Fitting a helical minibinder to a biotin/lipoyl-binding protein

How can a helix cover a patch of oily side chains while accommodating the charges and backbone groups around it? That is the problem posed by this site on a biotin/lipoyl-binding protein from a Saprospiraceae bacterium, where largely hydrophobic strands lie beside a loop bearing acidic residues. The structures and binding effects described here, however plausible, are computed rather than measured.

Target sequence: MYQAIVNGSDRFEISPELLDEMEVVYDEAGRPKAVIFGFHKFQIDVVGTPGSRQTVIYVEGVPFTIDLQNEVDQQVESLGYNERRNNEHKIILAPMPGHVIRVDAVAGQEVERGMKLITLEAMKMENTVQAPEGGKIKAIFVTEGQTVSKGDQLLEIE

Starting binder, 83 residues: SRVLDLIDEVEEKTGDEEFADLLREMYEMMIENGFSDEDIDRFAEMIELYLENKDDPKKRKEAKAYIILFFIIKFAMKEAENQ

Here is the predicted structure of the unmutated complex.
């Protein structure tokens, strides 16, 4: 299950069971340019960065910032919610069991949303943990080769 | 219903029959697909915001676009084969 966070505040559940309700029109480059519902057509544009979950969607020329969250992202945010507002700290948790292949971040580093922080190996696949927002790396709790369980603390961004 | 009354008010106070028809289609689709009372209440609140800003062209456009976005998000996009 996914949720969309619009403009950093409004949360909507995404319903895959209703996939046949709209048609998407794509341009020659394969980018969405319109949505059709019945006899209604709405102009859209989707602007995103590869590897980033934050996307800007224009609807009839009006921009909205969309953050997509899966179930793991929602758990991480939930765990940090009560601690974050006054200090703007965020503790990044392991999304799954695995082992640390690479620690791409260093303490004291300034990072931007979407920068690679940690690379994990789980089920023979590399899984990149990215910065969910800009900030400064306060502490790193893991090292290369370390085995982690789901929910283990990886690092803290302030 | 509250939603239908609000949609009627949209047509009456703005004269935008096409948008009012769109809102009615959206509401019917939400009912047919068993949307929660919470989702229907959010839809109603968005329509109320649209009406509250009917005299501010920028905010009215933004409220309209937000209702359209809500609808897009709640109905997962289907990949369309366009020629």
């Amino acid at each position: 299950m996914y949720q969309a966070i619009v403009n950093g505040s409004d949360r909507f559940e995404i319903s895959p069971e209703l996939l046949d309700e709209m048609e998407v029109v794509y341009d020659e480059a394969g980018r969405p340019k319109a949505v059709i519902f019945g006899f209604h057509k709405f102009q859209i544009d989707v602007v995103g960065t590869p590897g980033s979950r934050q996307t800007v969607i224009y609807v009839e020329g009006v921009p909205f910032t969309i953050d997509l969250q899966n179930e793991v992202d929602q758990q991480v945010e939930s765990l940090g919610y009560n601690e974050r507002r006054n200090n703007e700290h965020k503790i990044i948790l392991a999304p799954m069991p695995g082992h640390v292949i690479r620690v791409d971040a260093v303490a004291g580093q300034e990072v931007e949303r979407g920068m690679k922080l940690i690379t994990l190996e789980a089920m023979k696949m590399e899984n990149t943990v990215q910065a969910p927002e800009g900030g400064k790396i306060k502490a790193i709790f893991v090292t290369e080769g370390q085995t982690v369980s789901k929910g283990d603390q990886l690092l803290e961004i302030e | 219903s509250r939603v239908l009354d609000l949609i009627d008010e949209v047509e009456e106070k703005t004269g935008d029959e096409e948008f009012a028809d769109l809102l009615r289609e959206m509401y019917e689709m939400m009912i047919e697909n068993g949307f929660s009372d919470e989702d229907i209440d959010r839809f109603a609140e968005m329509i109320e915001l649209y009406l509250e800003n009917k005299d501010d062209p920028k905010k009215r456009k933004e409220a309209k676009a937000y209702i359209i976005l809500f609808f897009i998000i709640k109905f997962a996009m289907k990949e369309a084969e366009n020629q």

The binder meets the target mainly through helix 4, with support from helices 2 and 3. Swaps always refer to the binder, and each variant is compared with the parent, the best design so far.

1. Briefly: F75W with M77L, and predicted binding? Result: Greatly impaired. In the parent, F75 rests against target E21 and M77 against target V24. The variant cannot be placed reliably on the target, so its contacts offer no explanation and neither swap can be singled out. The parent stays.

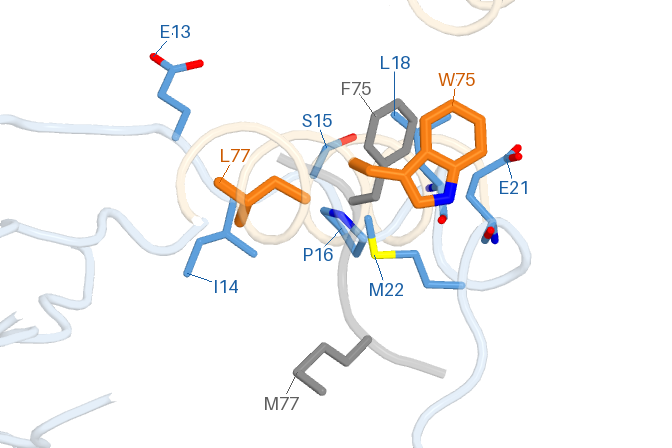
F75W and M77L overlaid on the parent's pose near target I14, E21 and M22, with old side chains gray, new ones orange and target residues blue. Each close-up shows one of several predicted models, with close polar atoms joined by dashes; the discussion ignores those that don't recur across predictions.

2. What happens to binding if we go with E25D and F75L? Result: It is predicted to be roughly unchanged. The shorter D25 still touches target F37 and hydrogen-bonds to target H40, while position 75 trades target E21 for L18 and M22. These interactions seem about equivalent, and neither swap is kept.

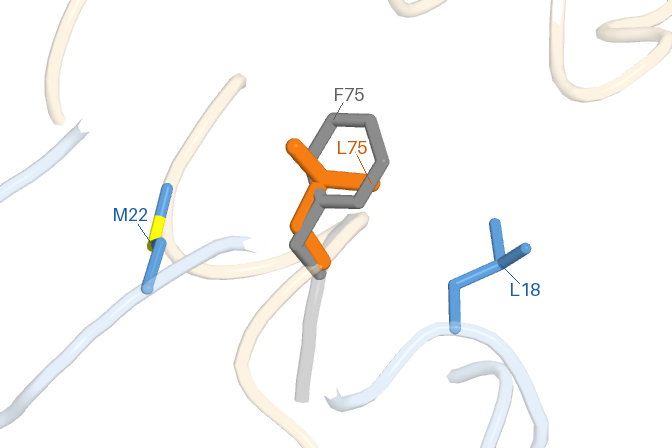
F75L beside target L18 and M22, with the parent overlaid on the variant's pose.

3. Suppose Y66K and E81L are introduced. What happens to binding? Result: It is predicted to improve. Y66 lies against target V6, F12 and F64 and hydrogen-bonds to target D10. Lysine keeps the F64 contact and forms a salt bridge with D10, plausibly suiting a spot where hydrocarbon meets negative charge. L81 has no consistent partner, though its contribution cannot be separated. Both swaps carry forward.

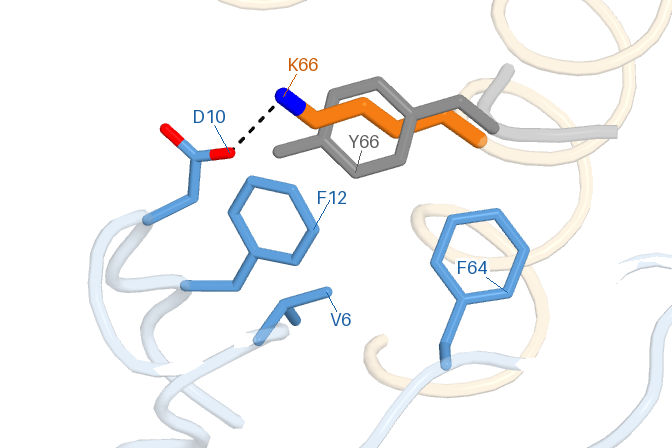
Y66K with target V6, D10, F12 and F64.

4. Does the M46L, M77L, A80L variant retain less predicted affinity than the parent? Result: No, it holds more. A80 has no steady contact, whereas L80 reaches target V24, P32, I44 and V46. Covering this hydrophobic cluster is a likely source of the gain, although the swaps are not tested separately. L77 touches target I14, as methionine does in this parent, and position 46 stays off the target. Binder L81 now meets target T55. All three swaps are kept.

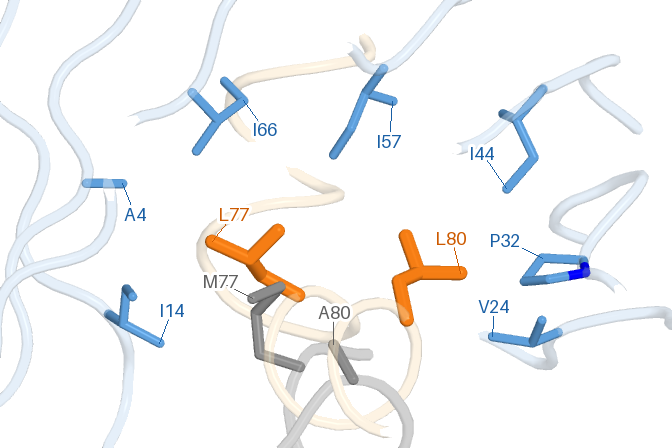
A80L and M77L with target I14, V24, P32 and I44.

5. Would the I72K, L77I, L81Y variant bind better or worse than the parent? Result: Far worse, by prediction. The parent's I72 sits among target M22, V35 and V59, its L77 against target I14, and its L81 against target T55 and L68. No dependable arrangement emerges for the variant. Burying a lysine charge among nonpolar groups is a plausible cost, but the other swaps may matter too. None is kept.

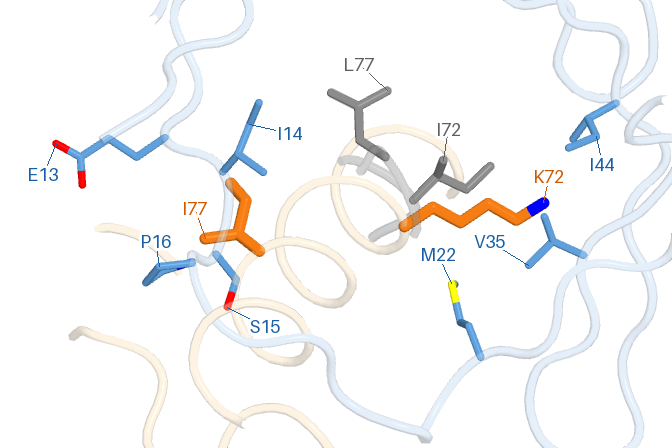
I72K and L77I overlaid on the parent's pose near target I14, M22 and V35.

6. Do R42Q and F70H leave predicted binding unchanged? Result: Yes, essentially. Q42 gives up arginine's salt bridge to target D10 but hydrogen-bonds to the backbone of target R11. Both positions still touch target F12. One polar interaction may offset the other, and histidine's flat ring may stand in for phenylalanine's. The parent stays.

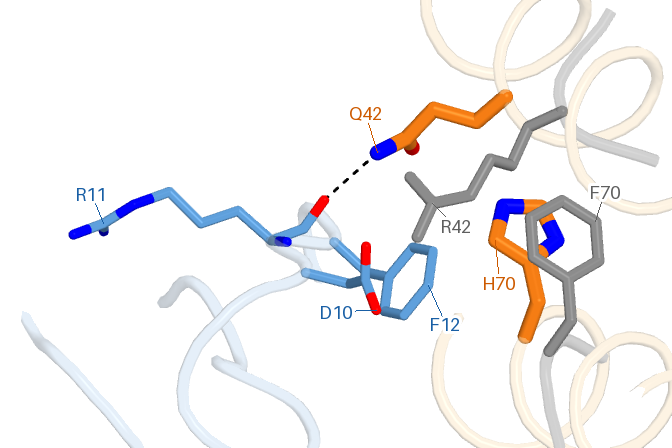
R42Q and F70H beside target D10, R11 and F12.

7. Briefly: F75W with A76Q, and predicted binding? Result: Improved. The larger ring at 75 keeps target L19 and M22 and exchanges E21 for S15. A76 only grazes target V24, while the longer Q76 lies against target M22, so the pair may fit the target's loop more fully. Both carry forward. The parent now contains both swaps from variant 1, which suggests that their effect depends on the surrounding residues.

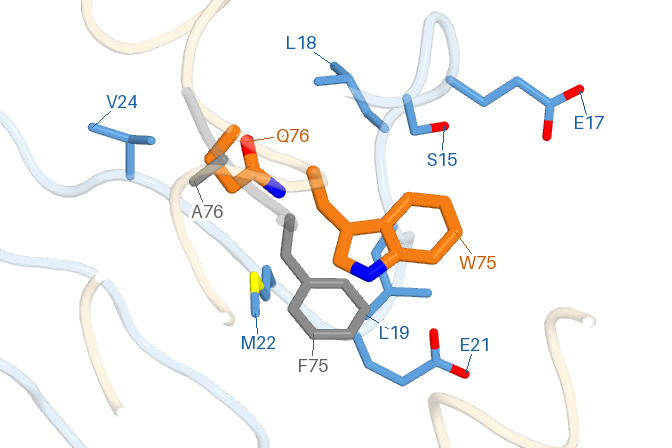
F75W and A76Q with target S15, L19, E21, M22 and V24.

8. What happens to binding if we go with L22Y, R42K and E62Q? Result: It is expected to improve. Y22 keeps leucine's contacts with target H40 and F42 but leaves F37, which binder M26 now touches along with target M22. In this parent R42 contacts only target F12, and K42 adds a salt bridge to target D10. Q62 stays on target V62 while shedding a charge. Better packing and charge pairing may both contribute, and all three swaps are kept.

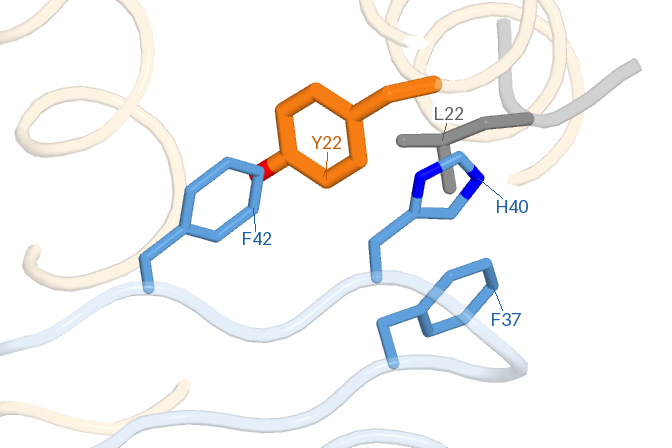
L22Y beside target F37, H40 and F42.

9. Suppose E18T and F71W are introduced. What happens to binding? Result: It is predicted to weaken sharply. Position 18 only brushes target H40 either way. W71 presses on target M22, which F71 scarcely reaches, but binder M26 loses that same residue and binder L46 loses target F12. The bulky ring may disturb neighbouring packing, though the contacts do not clearly explain so large a drop. The parent stays.

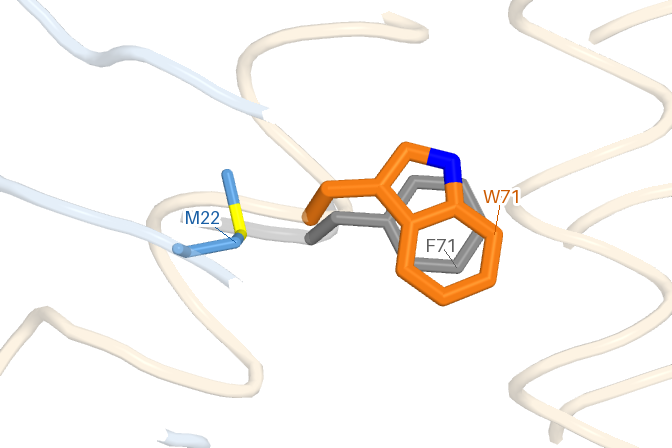
F71W beside target M22.

10. Does the M29F, F70L variant retain less predicted affinity than the parent? Result: Yes, much less. F29 keeps target F37 but trades the hydrophobic L19 for the acidic E21, and binder E25 and M26 each lose a packing contact. L70 still touches target F12. A rigid ring may fit position 29 less well than flexible methionine, and position 70 may prefer a ring, consistent with the tolerated histidine. Neither swap is kept.

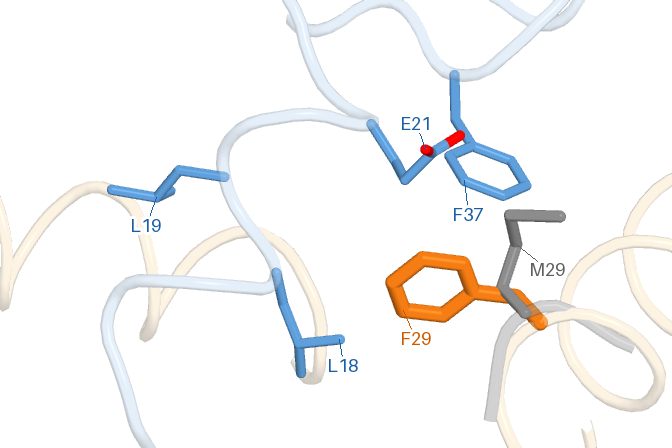
M29F with target L18, L19, E21 and F37.

11. Would the D21S, Q76Y, L77R variant bind better or worse than the parent? Result: Much worse, as modelled. In the parent, Q76 hydrogen-bonds to the backbone of target L19 and M22. Y76 instead bonds to target T55 and lies against I57 and L68, and the binder shifts. R77 brings a charge to the hydrophobic target I14, while S21 loses a marginal contact with target H40. Releasing the loop backbone may be part of the cost. The parent stays.

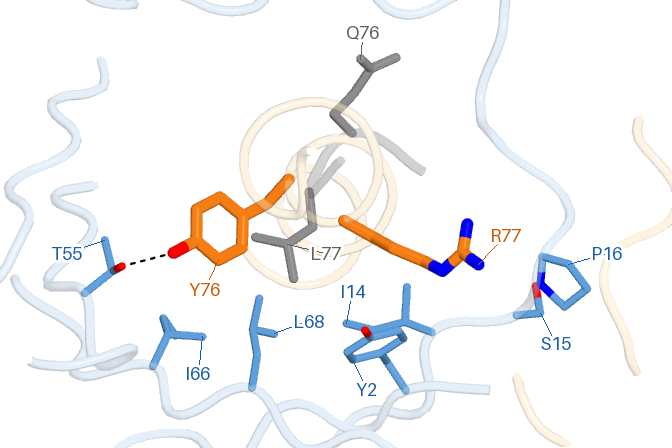
Q76Y and L77R with target I14, T55, I66 and L68.

12. Do D39Q and I72R leave predicted binding unchanged? Result: No, it falls steeply. The parent's D39 sits near the like-charged target E13, and its I72 against target V35. The variant has no reliable placement. Removing a repulsion would ordinarily help, so suspicion falls on arginine. As in variant 5, a charge replaces a hydrophobic side chain at 72, though neither variant isolates it. Both swaps are dropped.

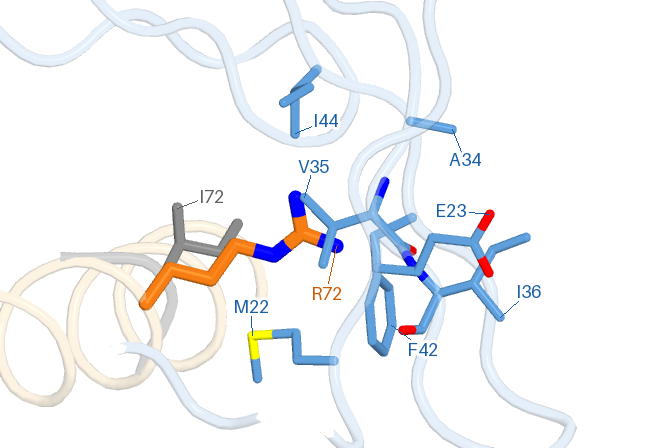
I72R overlaid on the parent's pose near target M22, V35, F42 and I44.

13. Briefly: M29I, Q62L and W75V, and predicted binding? Result: Severely impaired. I29 trades target L19 for E21, as F29 does, and position 62 moves from target V62 to F64. V75 still touches target L19 but offers far less surface than tryptophan. Isoleucine and valine also branch close to the backbone, which may destabilize their helices. The parent stays.

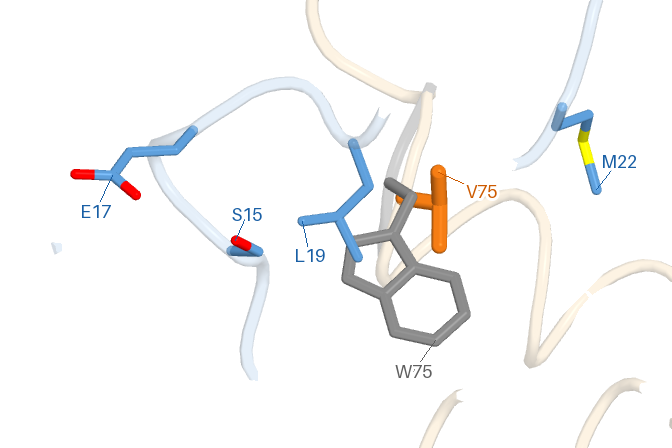
W75V with target S15, E17, L19 and M22.

14. What happens to binding if we go with K42R, K59Y and K74H? Result: It is predicted to get much weaker. K74 hydrogen-bonds to the backbone of target E13, and its own backbone bonds to that of target S15. H74 only skims this stretch, and the binder shifts. R42 exchanges the salt bridge with target D10 for a bond to the target R11 backbone, while position 59 has no steady contact. Since earlier parents tolerate R42, position 74 is the likelier cause. None is kept.

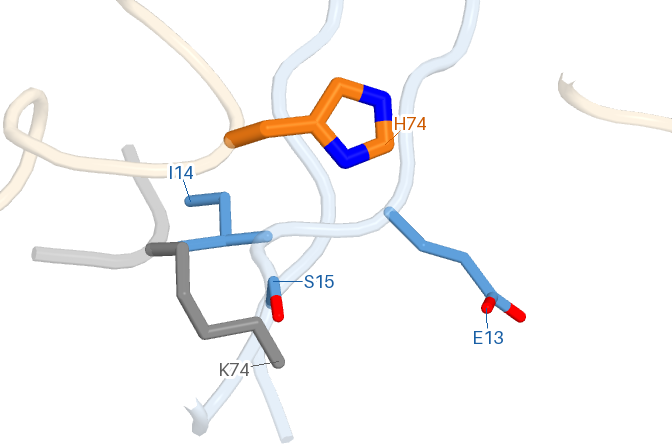
K74H beside target E13, I14 and S15.

15. Suppose K61L and L81N are introduced. What happens to binding? Result: It is expected to weaken greatly. L61 touches target V62 just as lysine does. The polar N81, however, gives up target T55 and L68 for glancing contacts with target Y2 and P16, and the binder moves. Leucine may therefore help anchor the end of helix 4. The parent stays.

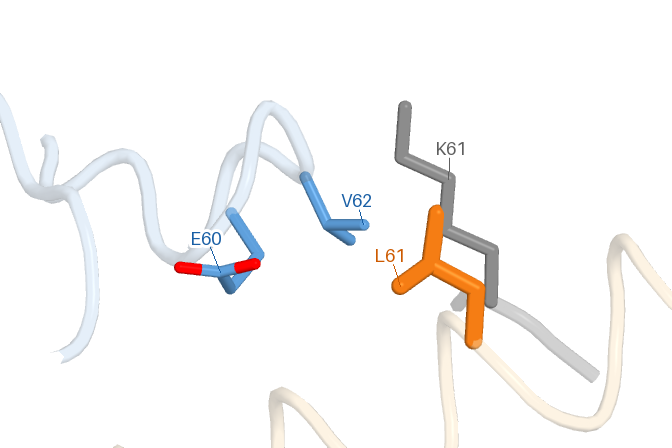
K61L beside target E60 and V62.

16. Does the L4E, E32R, A65F variant retain less predicted affinity than the parent? Result: Yes, far less. The parent's small A65 nestles against target V59, V62 and F64, where a phenyl ring probably lacks room. Binder L4 and E32 have no steady target contacts, though changing them could affect the fold. Without a trustworthy placement for the variant, these remain inferences. The swaps are dropped.

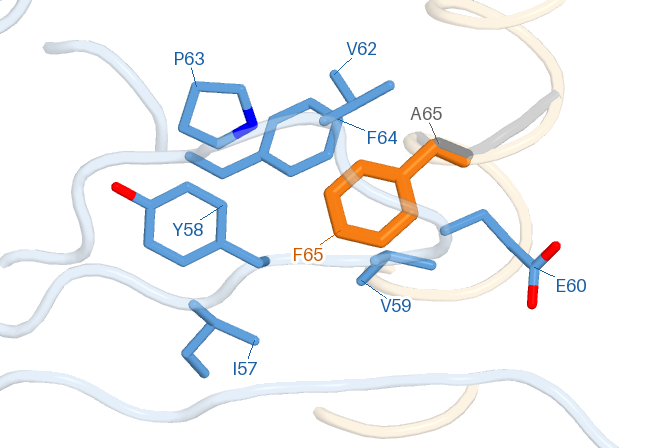
A65F overlaid on the parent's pose near target V59, V62 and F64.

The best design overall is variant 8, predicted to bind far better than the starting binder, with a confidently modelled interface. It carries L22Y, R42K, M46L, E62Q, Y66K, F75W, A76Q, M77L, A80L and E81L.

Final sequence: SRVLDLIDEVEEKTGDEEFADYLREMYEMMIENGFSDEDIDKFAELIELYLENKDDPKKRKQAKAKIILFFIIKWQLKELLNQ

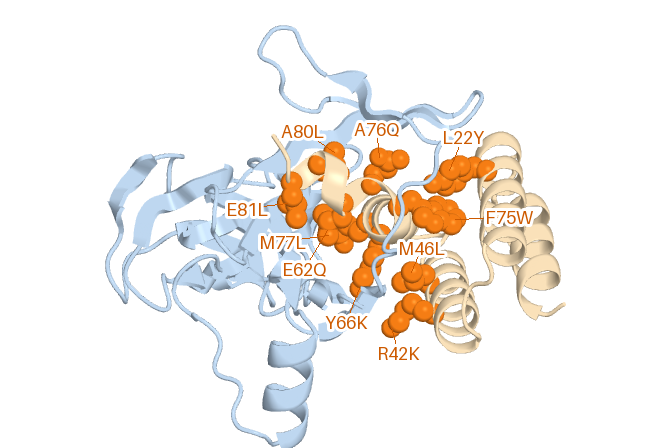
The final complex, with the target pale blue, the binder pale orange and side chains that differ from the start shown as orange spheres.

What does this target want from a binder? The predictions favor a long hydrophobic face on helix 4: a small A65, aliphatic I68, L69, I72 and I73, and leucines at 77, 80 and 81. They also favor a ring at 70 against target F12 and a large side chain at 75 against target L19. On helix 2, Y22, M26 and M29 cover the region around target F37 and F42.

Around this core, the favored polar residues have specific partners. Binder K42 and K66 pair with target D10, while binder K74 and Q76 hydrogen-bond to the target's backbone in and beside its loop.

The predictions argue against charge at 72 or 77, added bulk at 65 or 71, a ring or a branch near the backbone at 29, a small polar residue at 81, and loss of the backbone bonds at 74 and 76. Because every variant combines swaps, each of these preferences is an inference.